# Shaping a nanobody against a sucrose-phosphatase C-terminal domain protein

The starting design is a 115-residue nanobody that sets all three of its CDR loops against the helices, strands and loops of its target, a sucrose-phosphatase C-terminal domain-containing protein from Sulfidibacter corallicola.

Target: MEYQVRQEILDLHRFFQDWFNGVLPKNAASVQRLDRALNPQFRIVSPHGILTEKPRLMEGIEQAHGVHAGKGFRIWIDNVTCRQLSPDLMLATYEEWQESEGTKRGRVSSALFQKQVTAPNQVTWLHVHETWLPQSP

Starting nanobody: QVQLVESGGALVQPGGSLRLSCAASGFTIKLAFLRWYRQAPGKEREWVAGMSILIDYISYEDSVKGRFTISRDDARNTVYLQMNSLKPEDTAVYYCNVFDGRDYWGQGTQVTVSS

Predicted structure:
């Protein structure tokens, strides 16, 4: 399970990077990568303390196509750790770093994954909680 | 009934400041994608600023960076555009756009900066 979770964290953030840069076509097929990854009851708490459910998140992501195009935008993942909670559940903690226009900012996330054979990496995202990392001077 | 009402457009001198408001009713702006556009006479409508708290996004068109600030007041369900150091080139009708699963547009507010 750990390999699939690590791969899913990397692959979904590559999707976000390509989507926000406008590299992917703006169509339903491209967005399905996100839709198939997220459990129907998926929820995320942003670093601003805002809880968002899957339908609303999907709408927001769809509207964000290409918003970072031409700005040197990139995402990378660091320091992934995984903890098996049950045979079908894994908790991961990782850092997500974003850079745009020469400025970078990081967040640390706790993410809960469940086995799902039909998902892109055979795991679905159940919940994410994000916190801002301290900014570098 | 869903409604966006812009206000704050005026005639000002170059170097002046204005604060535009966009009050929403019939839906909440908290998770919406918030944008300002403008349209000068004889030109296409152009994007000015946008923000989304969902994706931690705030951005500005290059010619307004450092002069304009988009903001929000969730309690008043209102989007703002603070415009400082106004130039004649900023003369346009300014439009609020809010997306929360559907696109909503205001009627626009006229900003005129006389040279």
């Amino acid at each position: 399970m750990e390999y699939q979770v690590r791969q899913e964290i990397l692959d979904l953030h590559r999707f976000f990077q390509d989507w926000f840069n406008g590299v992917l076509p703006k169509n339903a097929a491209s967005v399905q990568r996100l839709d198939r990854a997220l459990n129907p009851q998926f929820r995320i708490v942003s670093p601003h303390g805002i809880l968002t459910e899957k339908p609303r998140l999907m709408e927001g992501i769809e509207q964000a196509h290409g918003v970072h195009a031409g700005k040197g935008f990139r995402i990378w993942i660091d320091n992934v750790t995984c903890r098996q909670l049950s045979p079908d559940l894994m908790l991961a903690t990782y850092e997500e770093w974003q850079e745009s226009e020469g400025t970078k900012r990081g967040r640390v996330s706790s993410a809960l994954f469940q086995k799902q054979v039909t998902a892109p990496n055979q795991v679905t995202w159940l919940h994410v909680h994000e916190t801002w990392l301290p900014q570098s001077p | 009934q869903v409604q966006l009402v812009e206000s704050g457009g005026a005639l000002v001198q170059p170097g002046g400041s204005l604060r535009l408001s966009c009050a929403a009713s019939g839906f909440t702006i908290k998770l919406a994608f918030l944008r300002w556009y403008r349209q000068a006479p004889g030109k296409e409508r152009e994007w000015v600023a946008g923000m989304s708290i969902l994706i931690d996004y705030i951005s500005y068109e290059d010619s307004v960076k450092g002069r304009f600030t988009i903001s929000r007041d969730d309690a008043r369900n209102t989007v703002y555009l603070q415009m400082n150091s106004l130039k004649p080139e900023d003369t346009a009708v300014y439009y609020c756009n809010v997306f929360d699963g559907r696109d909503y547009w205001g009627q626009g507010t006229q900003v005129t900066v006389s040279s």

Numbering runs sequentially along each chain, without an antibody scheme. All structures and binding effects here are computed and would need experiments to confirm them.

In CDR2, I53, L54, I55 and Y57 cover a surface that includes target F20, I50, T52 and V67, while D56 pairs with target R107. CDR1 and CDR3 meet the helix carrying target R56, E59 and Q63.

## CDR2 and its neighboring loops

Q: What does I55P+Y57W+S59Q+G101A do?

A: Predicted binding is much weaker, and the binder cannot be placed reliably. Originally, I55 rests on target F20 and A64, Y57 meets target V67 and H68, and S59 hydrogen-bonds to target K71. Proline may distort CDR2, but its effect cannot be separated from the others.

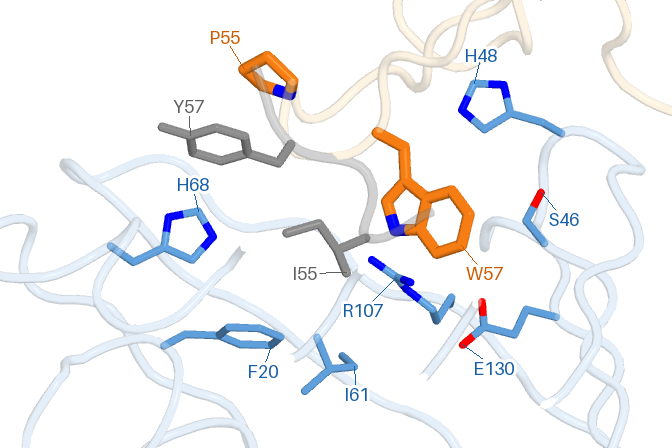
Y57W and I55P, with old side chains gray and new ones orange, near target F20, I61 and H68 in blue. In every panel, a dashed line is a polar contact in that particular model; a bond that most other predictions lack is treated as absent in the text.

Q: How does L54E fare?

A: The calculation disfavors it. Leucine lies against target T52 on a strand, and the glutamate version has no dependable pose. A charge is probably costly where a nonpolar side chain sits partly shielded from water.

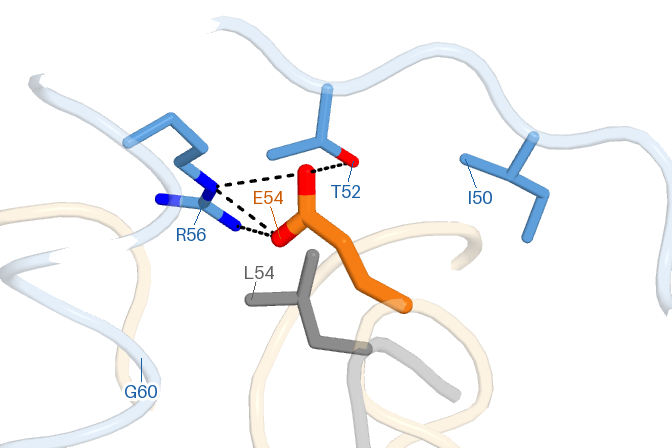
L54E beside target I50, T52 and R56.

Q: What about Y57R?

A: This is a far poorer predicted binder. The tyrosine ring offers a broad face to target V67 and H68, which a flexible, charged arginine probably cannot match. Where the arginine would sit is uncertain.

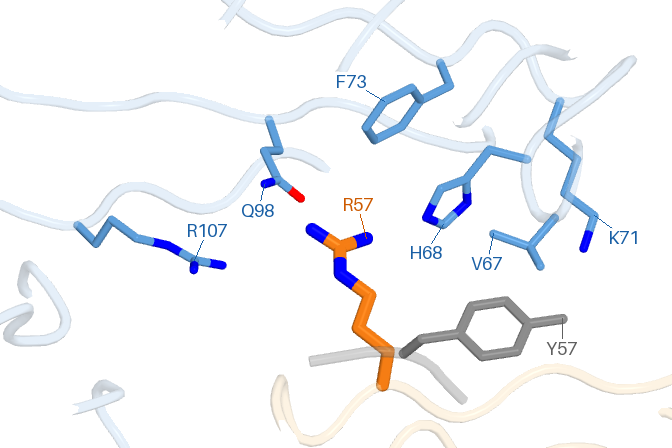
Y57R, laid onto the earlier pose, near target V67, H68 and K71.

Q: What happens with F33D+F99L+G101L+D103G?

A: The set is predicted to destabilize the complex greatly. F33 in CDR1 and F99 in CDR3 both lean on target Q63, and the new contacts are unresolved. Removing both rings may strip cover from the helix, though the other edits could contribute.

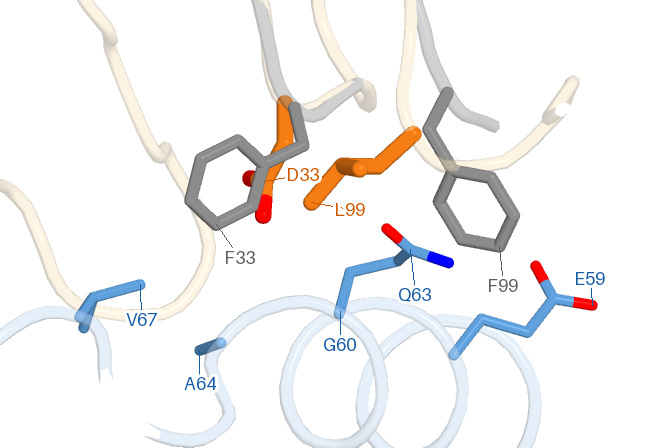
F99L and F33D, overlaid on the earlier pose, near target E59, Q63 and A64.

Q: What is the effect of D56S?

A: Predicted binding is weaker. Aspartate forms a salt bridge with target R107 and touches target W132. The variant has no settled placement, but neutral serine cannot keep the charge pair, a likely reason for the loss.

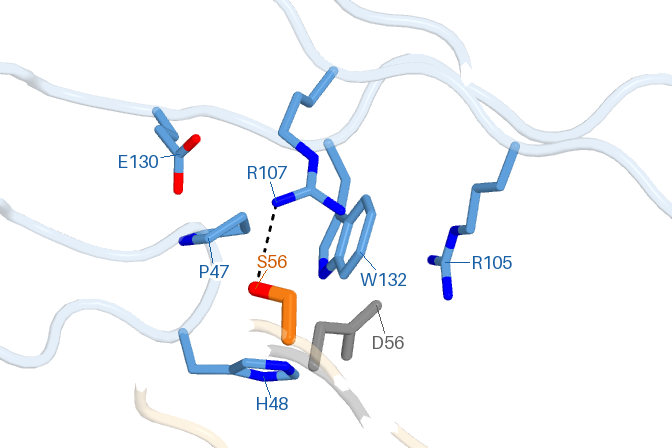
D56S near target H48, R107 and W132.

Q: How does K30L+I53V+I55V+D103N compare?

A: It is disfavored, with no trustworthy pose. K30 and I53 originally contact target I50, and I55 reaches target F20. Each valine is a carbon shorter than isoleucine and might loosen the fit, but no single edit can be blamed.

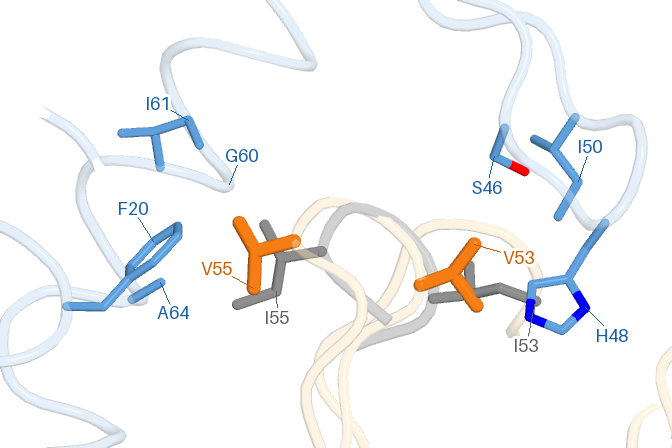
I55V and I53V near target F20, H48 and I50.

Q: And L54I+I55V+Y57R+D100L?

A: The calculation strongly disfavors it. The edits alter CDR2 side chains that touch target T52, F20 and V67, and no clear arrangement replaces the old one. Y57R is costly alone and could be explanation enough, so little can be said of its companions.

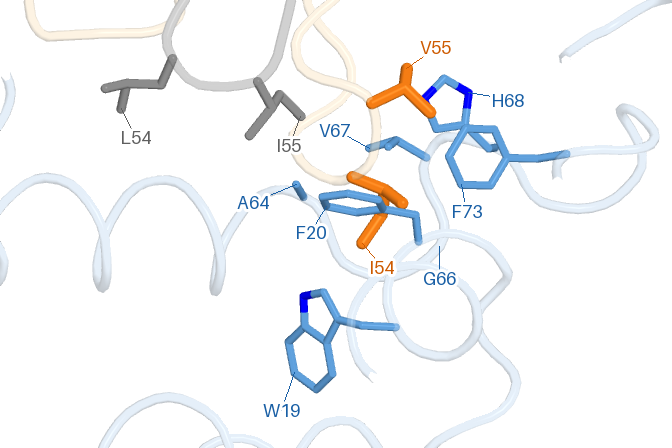
L54I and I55V, laid onto the earlier pose, with target F20, A64 and V67.

Q: What does I53M+Y57N do?

A: It gives a poorer predicted binder of uncertain pose. Branched I53 fits against target H48 and I50, whereas methionine is more flexible. Asparagine offers target V67 far less surface than tyrosine does. Either change might weaken the packing.

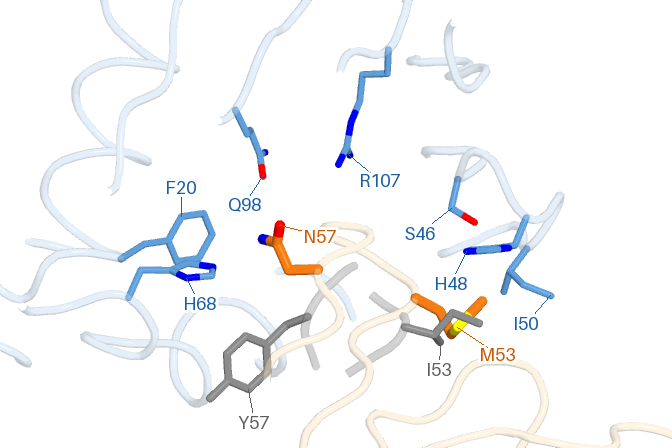
I53M and Y57N near target H48, I50 and H68.

## CDR3, CDR1 and the target helix

Q: Still working from the starting design, what does D100Y do?

A: Predicted binding is much stronger, making this the best design so far. Aspartate only grazes target R56 and E59, while tyrosine lies against that arginine and hydrogen-bonds to it. Binder L54 also gains contact with target R56, and the G101 backbone bonds to target E59. The added ring and the removal of a negative charge near the glutamate may both help.

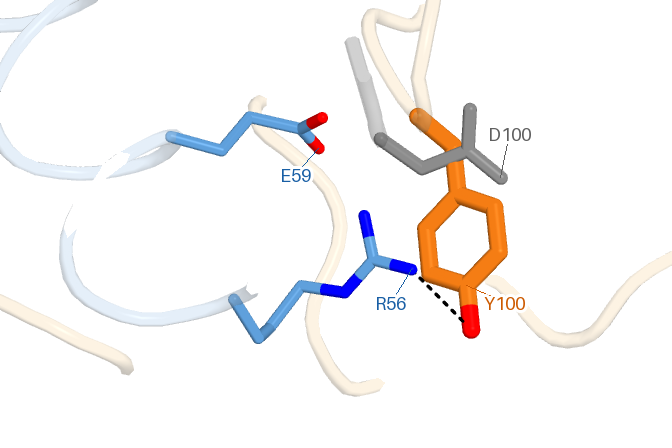
D100Y beside target R56 and E59.

Q: With Y100 in place, how does K30I+F33T fare?

A: The pair is predicted to stabilize the complex and is carried forward. I30 only brushes target I50, and T33 keeps the contact with target Q63 but gives up target A64. Meanwhile, I55 gains target G60 and I61, and Y57 gains target A64. A smaller residue at 33 may let CDR2 settle closer, though neither edit is tested alone.

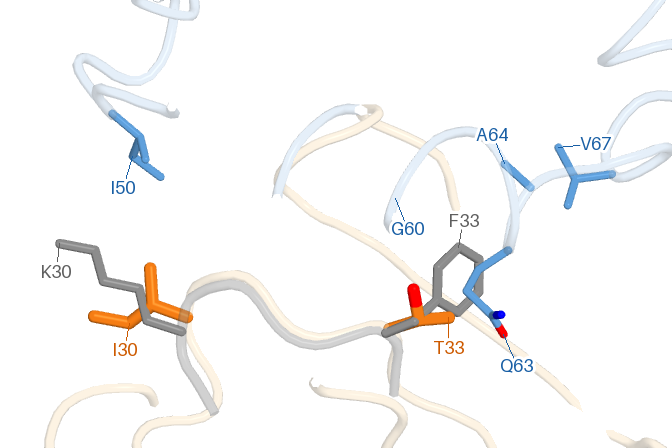
F33T and K30I near target I50, Q63 and A64.

Q: What follows from R35K+Y57W+F99Y+G101A?

A: This design is a much poorer predicted binder. R35 hydrogen-bonds to both the side chain and backbone of target Q63, whereas lysine holds no lasting contact. W57 bonds to the backbone of target V67 but leaves target A64, and binder T33 loses target Q63. Y99 and A101 preserve the earlier contacts. Losing arginine's forked hydrogen-bond donor is one plausible cause.

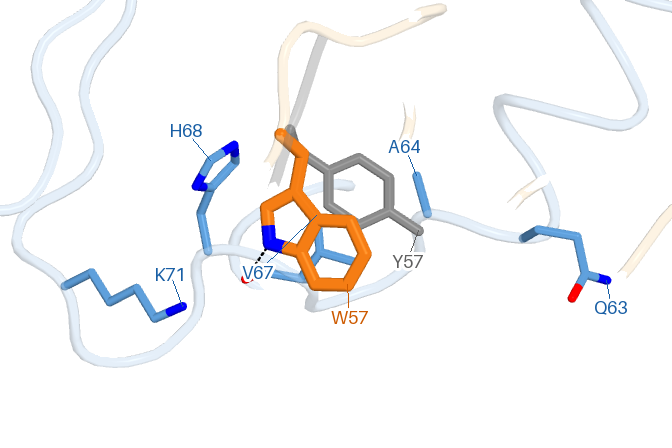
Y57W near target A64, V67 and H68.

Q: What about G101D alone?

A: It is strongly disfavored, leaving the pose undetermined. Glycine's backbone hydrogen-bonds to target E59. Aspartate would bring a like charge toward that glutamate and restrict the loop's backbone, and either could explain the result.

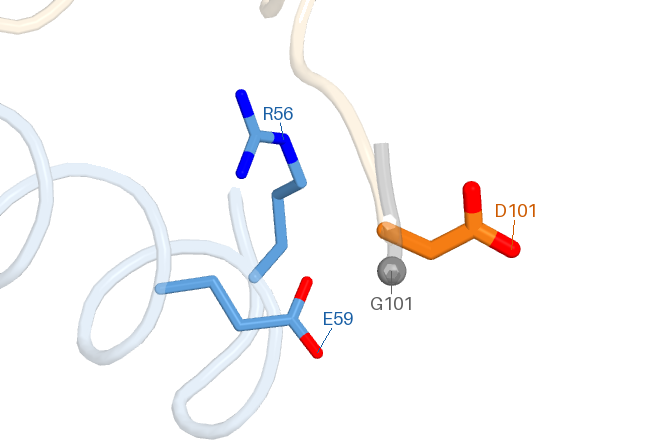
G101D beside target R56 and E59.

## The rim and the target strands

Q: What does I58T do?

A: Predicted binding is essentially unchanged, and the edit is not kept. Isoleucine just skims target K71, and threonine has no regular partner. A hydrogen bond from binder S59 to the backbone of target V67 also disappears, suggesting that this edge contributes little.

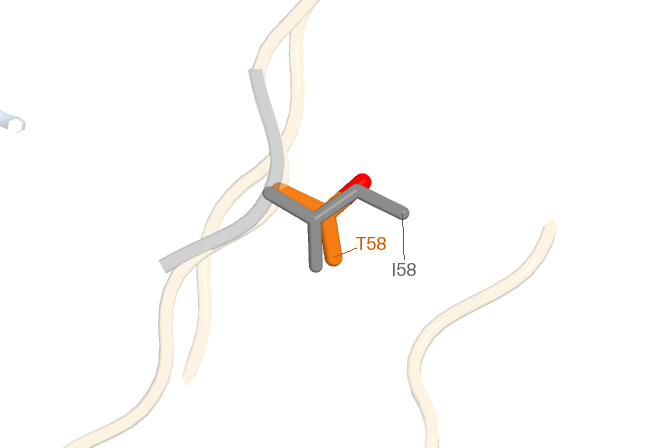
I58T, with no target residue near enough to draw.

Q: How does T28N+I53V+R102G+D103N fare?

A: The calculation favors it, and it becomes the best design so far. V53 retains isoleucine's contacts with target H48 and I50, G102 lightly touches target E59, and N28 and N103 have no steady partners. Some contacts even fade, including binder I55 with target A64, so the contacts do not explain the gain. I53V and D103N also appear in an earlier disfavored set, a reminder that a group's result need not apply to each member.

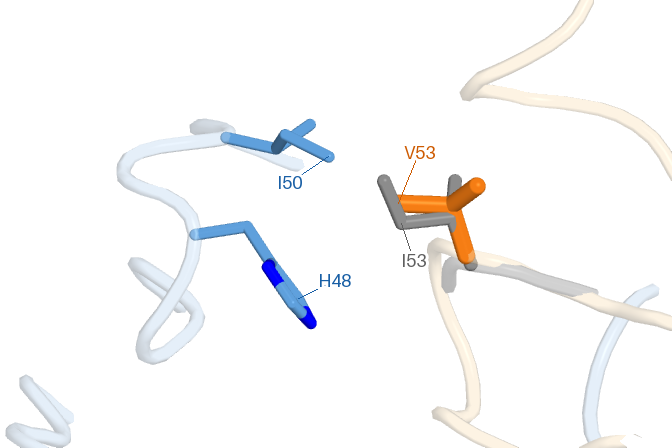
I53V beside target H48 and I50.

Q: On that background, what does L54Y+D56S do?

A: It is predicted to destabilize the complex severely, and no reliable pose emerges. L54 nestles against target T52 and R56, where tyrosine may be too bulky. D56 now hydrogen-bonds to target H48 as well as pairing with target R107, and serine again removes its charge.

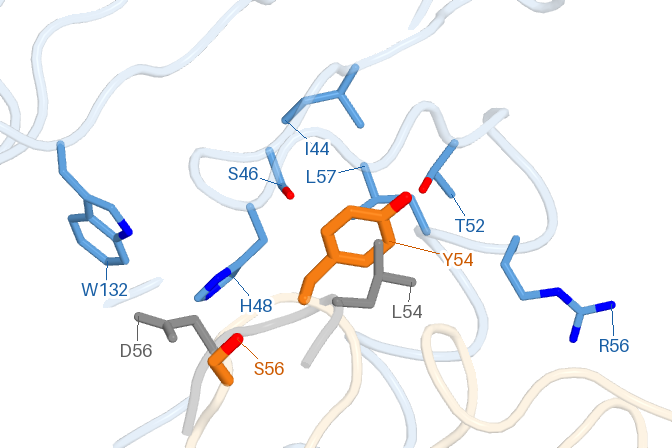
L54Y and D56S, overlaid on the earlier pose, near target H48, T52 and W132.

## Around target Q63 and V67

Q: What happens with I30M+L31M+R35V+Y57R?

A: Predicted binding is far weaker, with the new geometry unclear. The methionines replace side chains near target I50. Valine cannot reproduce the hydrogen bonds from R35 to target Q63, and Y57R again removes the ring covering target V67. These last two are plausible causes, though not separated here.

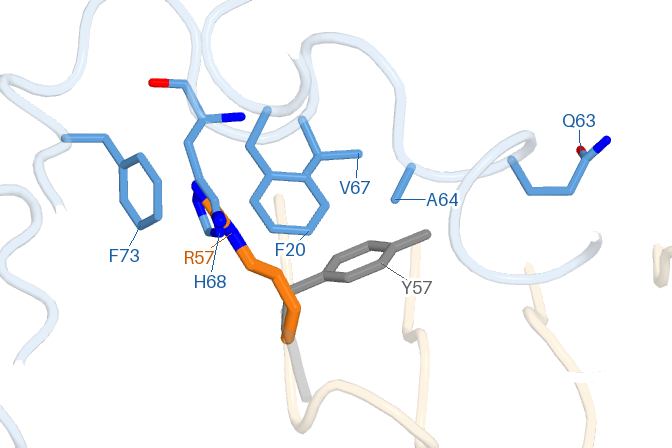
Y57R, laid onto the earlier pose, near target Q63, A64 and V67.

Q: How does L31I+D56E+Y57D+F99T compare?

A: It is a far poorer predicted binder and cannot be positioned with certainty. D56E keeps the charge facing target R107 but lengthens its reach. Y57D removes the ring over target A64 and V67, and F99T removes the one over target E59 and Q63. Lost aromatic surface may account for much of the drop.

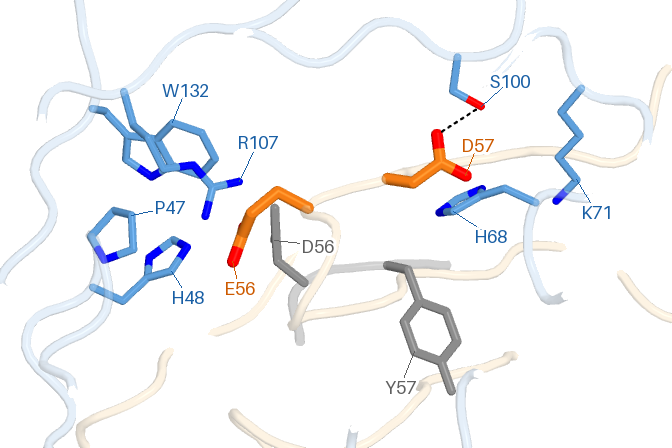
D56E and Y57D near target H48, H68 and R107.

Q: What is the effect of R35I?

A: The calculation heavily disfavors it. Isoleucine only just reaches target Q63, and its side chain cannot make arginine's hydrogen bonds. Binder I55 also loses target G60, and a bond gained between S59 and target K71 does not compensate. This single edit suggests that arginine's reach and hydrogen bonding matter here.

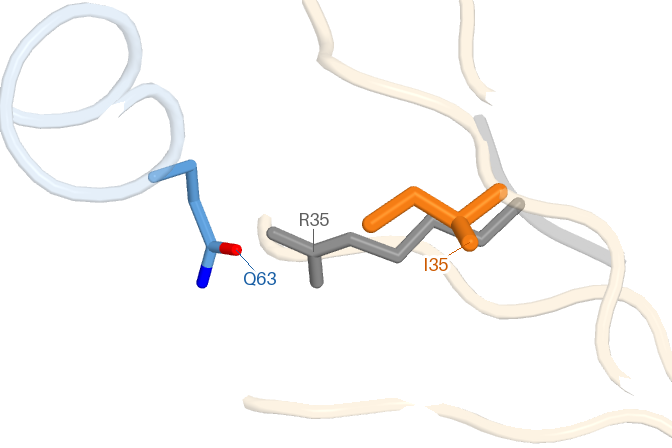
R35I beside target Q63.

## The whole interface

The best design overall combines D100Y, K30I+F33T and T28N+I53V+R102G+D103N. Its predicted binding is much stronger than the starting design's, and its interface is modelled with confidence.

Final nanobody: QVQLVESGGALVQPGGSLRLSCAASGFNIILATLRWYRQAPGKEREWVAGMSVLIDYISYEDSVKGRFTISRDDARNTVYLQMNSLKPEDTAVYYCNVFYGGNYWGQGTQVTVSS

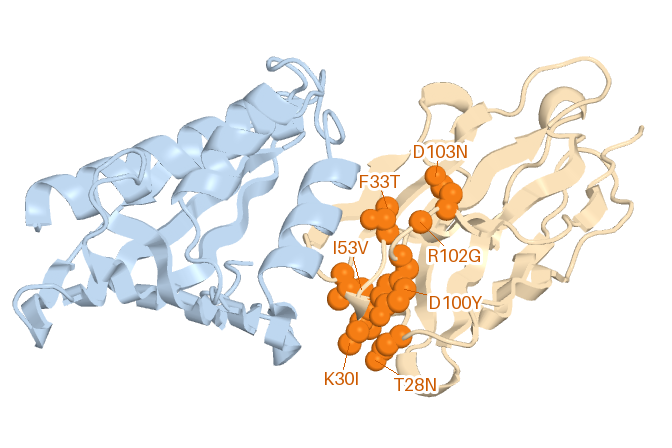
The final complex, with the target pale blue, the binder pale orange and side chains that differ from the start as orange spheres.

Along the target helix, the predictions favor aromatic surface and well-placed hydrogen bonds. Tyrosine at binder position 100, against target R56, is the clearest single gain. Arginine at 35 holds target Q63, glycine at 101 offers its backbone to target E59, and F99 covers both of those target residues. A small threonine at 33 is favored together with I30.

In CDR2, they favor aliphatic side chains at 53 to 55: valine or isoleucine against target H48 and I50, leucine against target T52, and isoleucine against target F20. Next come aspartate at 56 for target R107 and tyrosine at 57 for target A64 and V67. Framework K65 pairs with target E101, though no edit tests it.

The changes to avoid, by these predictions, are an acid at binder position 54 or 101, serine in place of the charge at 56, arginine in place of the ring at 57, and a short nonpolar side chain at 35.